Researcher: The target is an Lrp/AsnC ligand binding domain-containing protein from Herbaspirillum: MTGLCNKIFRTKPISAAAKICHSGLWKTHAEIKRCLLTFVTMPEIIDANRITGEDCFLVRLLVEEMAQLEAAIDTLAKFGPVTTSVILASYPSKAIVART

The starting design is a 77-residue minibinder: GPVSVEVEARIRASRSKGGKPPPYVVRDPDGEIVAASYSEARARETRAELERLKREDPERYRVVLPFMRLIAKRNLQ

Predicted structure:
Amino acid sequence: MTGLCNKIFRTKPISAAAKICHSGLWKTHAEIKRCLLTFVTMPEIIDANRITGEDCFLVRLLVEEMAQLEAAIDTLAKFGPVTTSVILASYPSKAIVART
Amino acid sequence: GPVSVEVEARIRASRSKGGKPPPYVVRDPDGEIVAASYSEARARETRAELERLKREDPERYRVVLPFMRLIAKRNLQ
């Protein structure tokens, strides 16, 4: 296992999520826009994806101190419950070459 | 200087928390929980991944372990 994850400064946006909320589908548009605006203010966020399923966003953070991580989680928690995981390793991404 | 740690965060649409805490925990050498799972197999895999990291990249192992402790604590709340 190499230390390739230490060199990750990539952004790979993936569009579109049909998402399902417990209370309904309609309030997610305004909440999604507010969430995206908040992401712009958070320099520790290096990648964000809107995803399907019970989650709405998959966000990748790069932090140097535990206090930074804790503050980022607290900020993101304003938009819904957050679970996090350390990324132990990343493997090379393939280029996206198709045009849609 | 500081070493950066990459963290994946999942923001859920639902406000409900899960039920009981995951029963299968991974502990560091000091006995602190660093991961938890509802799957025994997944917990073993995580332990094996950490042991591999300790052998192959001990500096990174030392850096990520405190973050894993914090994350496990926050995820279990």

Where do they meet?

Modeller: The binder's first strand, Val5 to Arg12, makes backbone hydrogen bonds with two target stretches, Cys56 to Val63 and Pro81 to Ile87. Its second helix lies against the target helix carrying Met66, Leu69 and Asp74. All structures and binding effects here are computed, not measured.

Researcher: What comes of V5W, E6M, E56L and R60H in the first round?

Modeller: Predicted affinity falls, and no reliable complex emerges. Binder Val5 originally touches target Val86, and binder Glu6 forms a salt bridge with target Arg60. Tryptophan may crowd the strand and methionine cannot supply that charge, but four simultaneous substitutions leave the cause open.

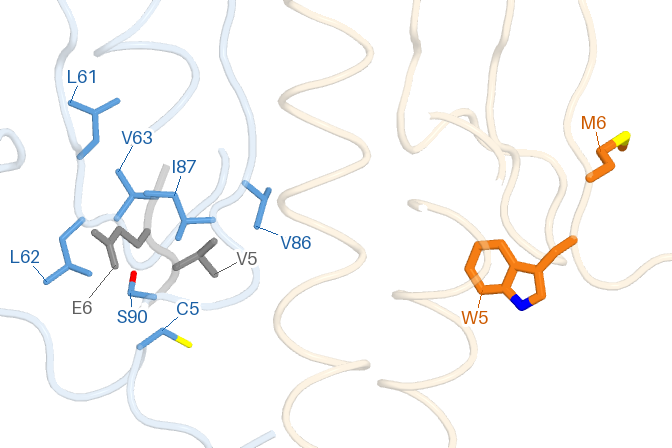
E6M and V5W on the earlier pose near target Leu62, Val86 and Ile87, with old side chains gray, new ones orange and target residues blue. Only one of the repeated predictions is pictured each time, with dashes for its possible hydrogen bonds; the text follows the consensus of the predictions, so the two can differ.

Researcher: And R10Y, R12N, R15W and L50V?

Modeller: This set is predicted to impair binding, leaving the binder's placement uncertain. Binder Arg10 and Arg12 normally pair with target Asp55 and Glu54. Removing both positive charges beside this acidic loop plausibly contributes.

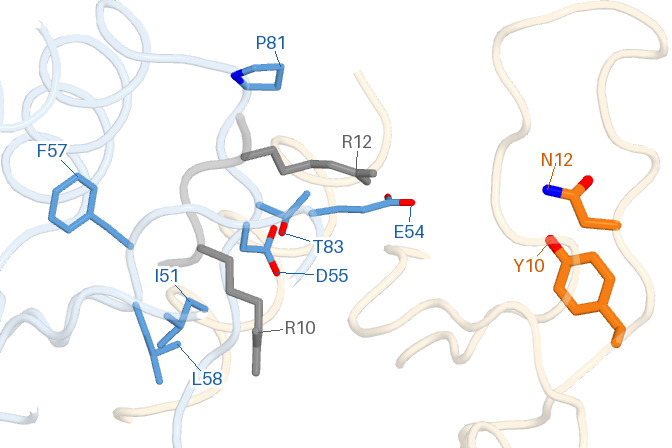
R10Y and R12N on the earlier pose near target Glu54, Asp55 and Pro81.

Researcher: What about E8Y with R74I?

Modeller: Predicted affinity is lower, with no dependable pose. In the incumbent, Glu8 rests against target Leu58 and Ile87, while Arg74 forms salt bridges with target Glu70 and Asp74. Isoleucine cannot keep those bridges, though the tyrosine could also matter.

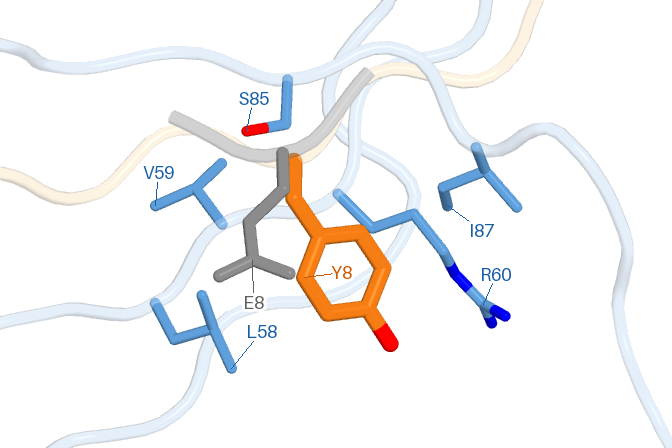
E8Y near target Leu58, Ser85 and Ile87.

Researcher: How do E49I and P66I fare?

Modeller: The variant is expected to be a weaker binder and has no clear docking position. Binder Glu49 only grazes target Leu88, and binder Pro66 touches target Met66. These sparse contacts do not explain the result.

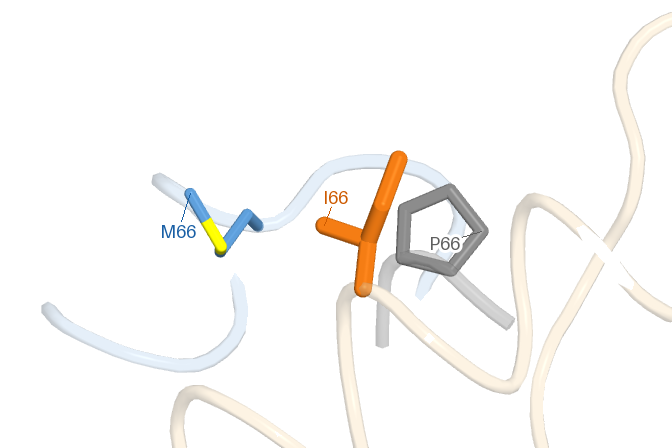
P66I beside target Met66.

Researcher: What happens with E6M, R15F, D57Q and I71Q?

Modeller: Predicted affinity falls, and the complex is unresolved. Besides giving up binder Glu6's charge, this puts a polar amide at binder position 71, where isoleucine contacts target Leu69, Thr84, Ser85 and Val86. Either could be costly.

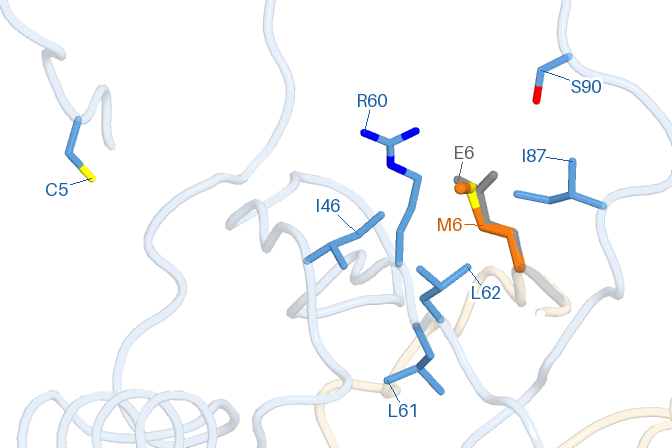
E6M near target Arg60, Leu62 and Ile87.

Researcher: And A13V alone?

Modeller: It is predicted to impair binding, with no trustworthy arrangement. Binder Ala13, just past the strand, makes a backbone hydrogen bond to target Glu54. A branched side chain may crowd this loop or distort its backbone.

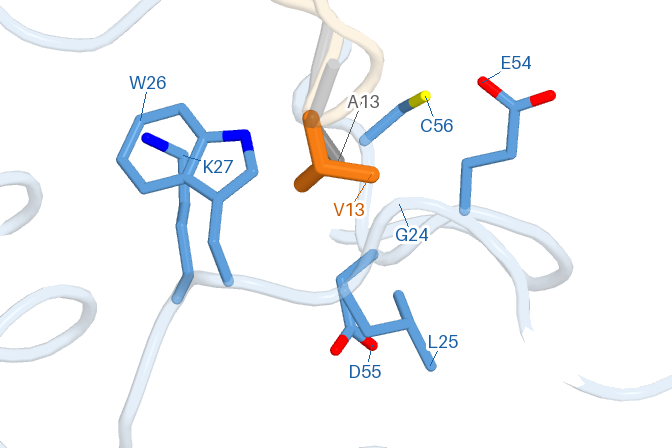
A13V near target Leu25, Glu54 and Asp55.

Researcher: What do E8S and L70N do?

Modeller: Predicted affinity is lower, and the pose is doubtful. Serine offers less surface to target Leu58 and Ile87, while asparagine replaces a leucine lying against target Met66, Leu69 and Glu70. Lost nonpolar contact is a reasonable guess.

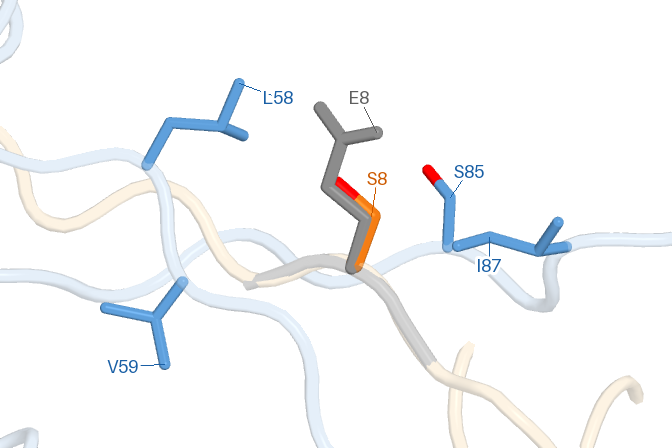
E8S near target Leu58 and Ile87.

Researcher: How about R12H with L70Y?

Modeller: Predicted affinity is about the same. Binder His12 trades arginine's salt bridge with target Glu54 for hydrogen bonds to Asp55 and Thr83, and binder Tyr70 keeps leucine's partners. A few contacts disappear elsewhere, so gains and losses may cancel. The starting design remains the incumbent.

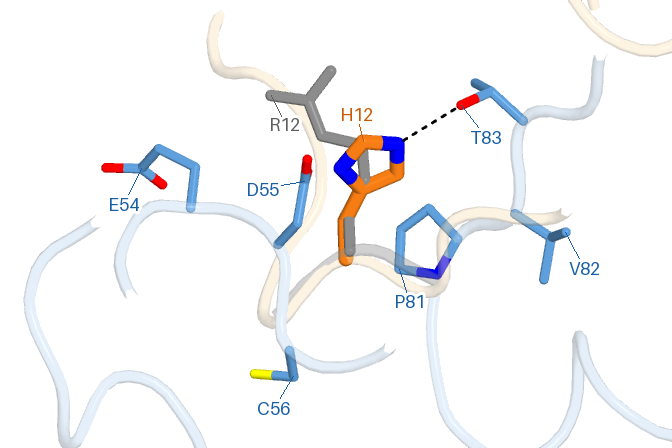
R12H near target Glu54, Asp55 and Thr83.

Researcher: And E49D with P66A?

Modeller: Predicted affinity hardly moves, so neither is kept. Binder Asp49 contacts target Leu88, and binder Ala66 still reaches target Met66, suggesting proline is not essential there. Binder Glu6 loses its salt bridge with target Arg60, so that bridge may be dispensable too.

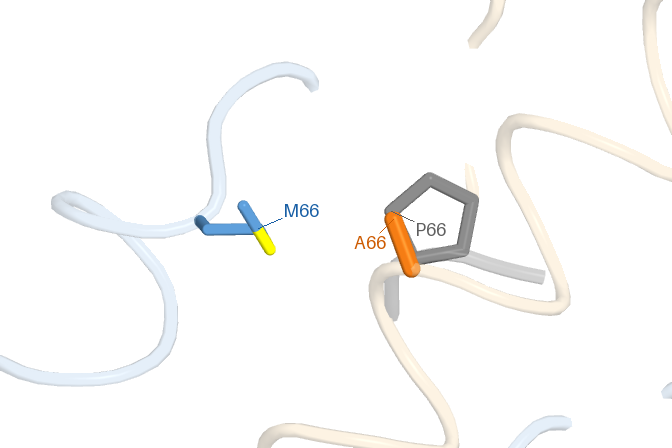
P66A beside target Met66.

Researcher: What follows from S14Y and R60L?

Modeller: A weaker binder is expected, with no settled pose. Binder Arg60 touches target Cys5 and hydrogen-bonds to the backbone of Ile87, a bond leucine's side chain cannot make. Tyrosine also adds bulk where binder Ser14 skims target Glu54 and Pro81. Their effects cannot be separated.

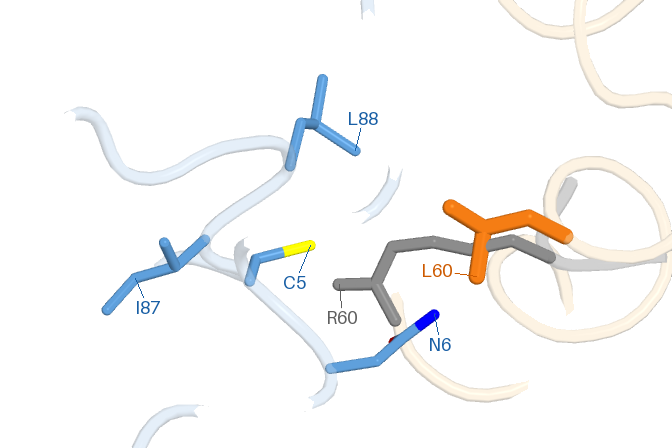
R60L on the earlier pose near target Cys5 and Ile87.

Researcher: What does E8R do by itself?

Modeller: Predicted affinity is roughly unchanged, but the binder sits differently. Its Arg8 has no consistent partner, whereas Glu8 contacts target Leu58, Ser85 and Ile87. The tie therefore says little about arginine's fit in the original pose, and the incumbent stays.

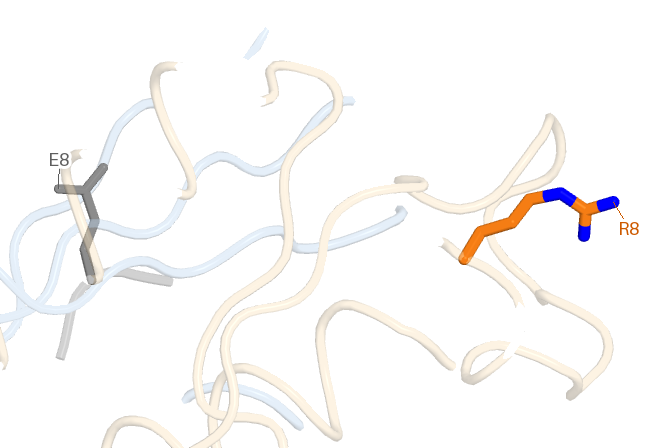
E8R, with the old binder laid onto the new pose and no target residue close enough to draw.

Researcher: What about V7L and F67M?

Modeller: Predicted affinity rises, and this becomes the incumbent. Binder Leu7 keeps valine's contacts with target Leu61, Leu69 and Thr84 and adds Val63, Ser85 and Val86, although binder Val5 and Ile71 lose touch with Val86. Binder Met67 retains phenylalanine's partners. Leucine may fill this largely nonpolar space better, but the credit belongs to the pair.

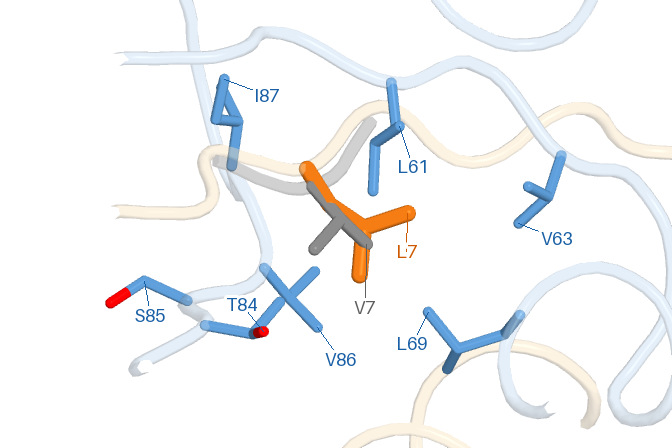
V7L among target Leu61, Val63, Leu69 and Val86.

Researcher: And V3Y with R74Y on that design?

Modeller: Predicted affinity falls sharply, and no convincing complex remains. Binder Val3 only brushes target Val63 and Glu64, whereas binder Arg74 pairs with target Glu70 and Asp74. Losing the positive charge is a likely contributor, though either ring might fit poorly.

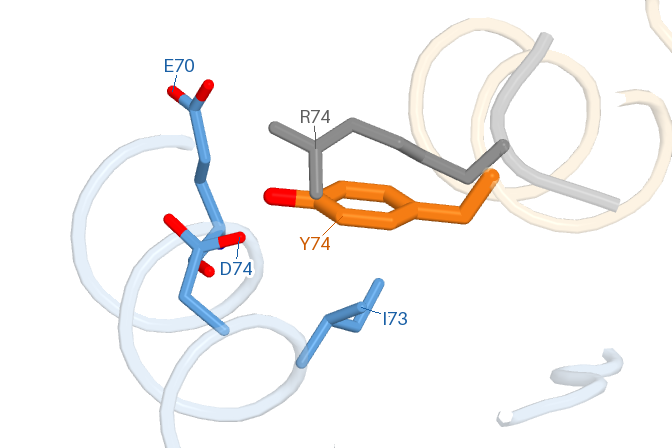
R74Y on the earlier pose near target Glu70, Ile73 and Asp74.

Researcher: How does A9M fare?

Modeller: It is predicted to improve binding and is carried forward. Binder Ala9 offers only a backbone hydrogen bond to target Val59. Methionine keeps it and reaches target Leu61, Ile73, Val82 and Thr84, while binder Leu7 gives up some contacts. The long, flexible side chain apparently fills hydrophobic space that alanine leaves empty.

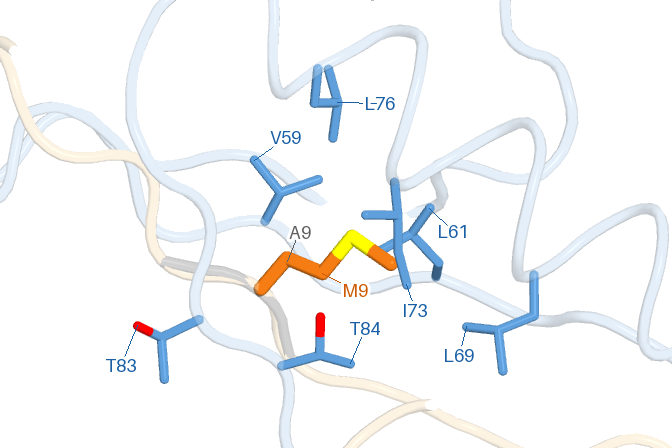
A9M among target Leu61, Ile73 and Thr84.

Researcher: What happens with V3I, S4A, R12H and L70Y?

Modeller: Predicted affinity is higher, and all four join the incumbent. Binder His12 hydrogen-bonds to target Asp55 and Thr83 and lies along Pro81 to Thr83, where arginine now reaches only Pro81. Binder Tyr70 adds target Ile73. Binder Ile3 stays peripheral, and Ala4 loses serine's hydrogen bond to target Glu64. Since R12H with L70Y is neutral on the starting design, the gain may depend on the intervening changes or the two extra substitutions.

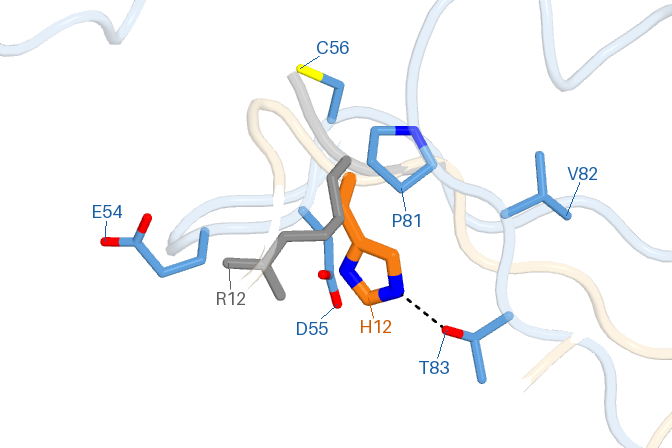
R12H near target Asp55, Pro81, Val82 and Thr83.

Researcher: And R74V alone?

Modeller: Predicted affinity falls, so arginine stays. Valine loses the salt bridge to target Asp74 and scarcely reaches Ile73. This isolates the position and suggests a preference for a long, positive side chain, consistent with the rounds containing isoleucine or tyrosine there.

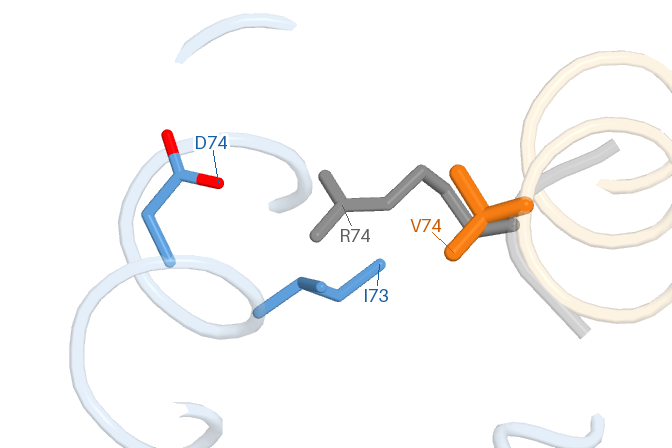
R74V beside target Ile73 and Asp74.

Researcher: What do S16P and P66H give?

Modeller: The variant is expected to be a stronger binder and becomes the incumbent. Binder His66 rests against target Met66, which proline by now only grazes. Binder position 16 has no lasting target contact before or after, though proline might stiffen its loop. Either substitution could be responsible.

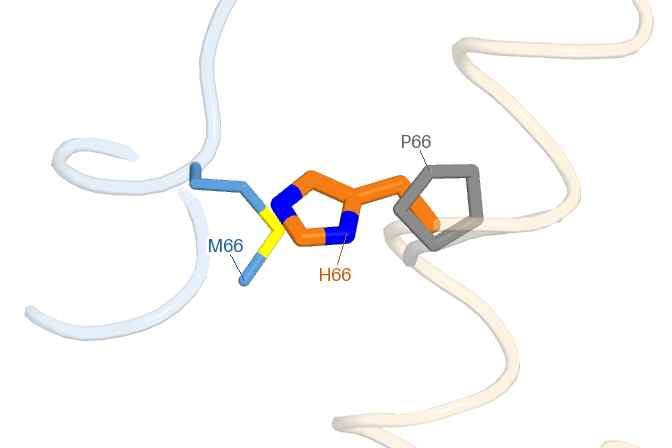
P66H beside target Met66.

Researcher: And A48R with E51A?

Modeller: Predicted affinity is essentially level, and neither is kept. Both positions lie in the binder's first helix, without sustained target contact before or after. Binder Ala13 gains a contact with target Trp26, to no evident benefit.

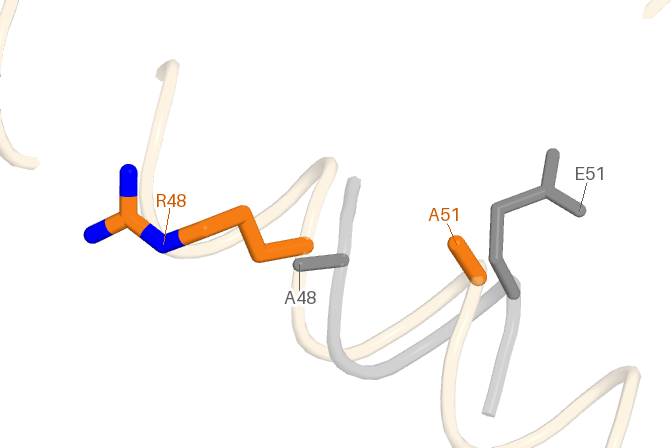
A48R and E51A, with no target residue close enough to draw.

Researcher: Which design is best overall?

Modeller: The one carrying V3I, S4A, V7L, A9M, R12H, S16P, P66H, F67M and L70Y. Its predicted affinity is far higher than the starting design's, and its interface is modelled with confidence: GPIAVELEMRIHASRPKGGKPPPYVVRDPDGEIVAASYSEARARETRAELERLKREDPERYRVVLHMMRYIAKRNLQ

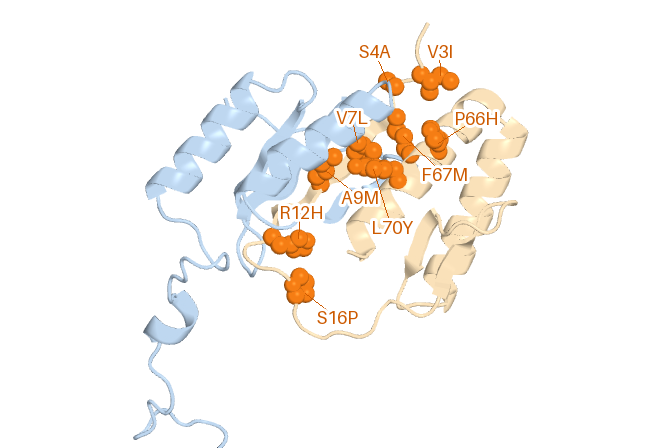
The final complex, with the target pale blue, the binder pale orange and side chains that differ from the start as orange spheres.

Researcher: So what does this target want from a binder?

Modeller: The predictions favor a strand that keeps its backbone pairing and presents hydrophobic side chains at binder positions 7, 9 and 11. Methionine at 9 has the clearest support. Leu7 meets target Val63 and Val86, while Ile11, never varied, meets Phe39, Phe57, Leu76 and Phe79. Near target Asp55, the favored design has Arg10 and a hydrogen-bonding His12, followed by a small Ala13.

On the binder's second helix, the predictions favor His66, Met67, Tyr70 and Ile71 covering the patch around target Met66 and Leu69, with Arg74 facing target Asp74. They argue against valine at binder position 13 and against stripping the charge from position 74. Polar amides at 70 or 71 and large rings at 3 or 5 also look risky, though that evidence comes only from combined substitutions.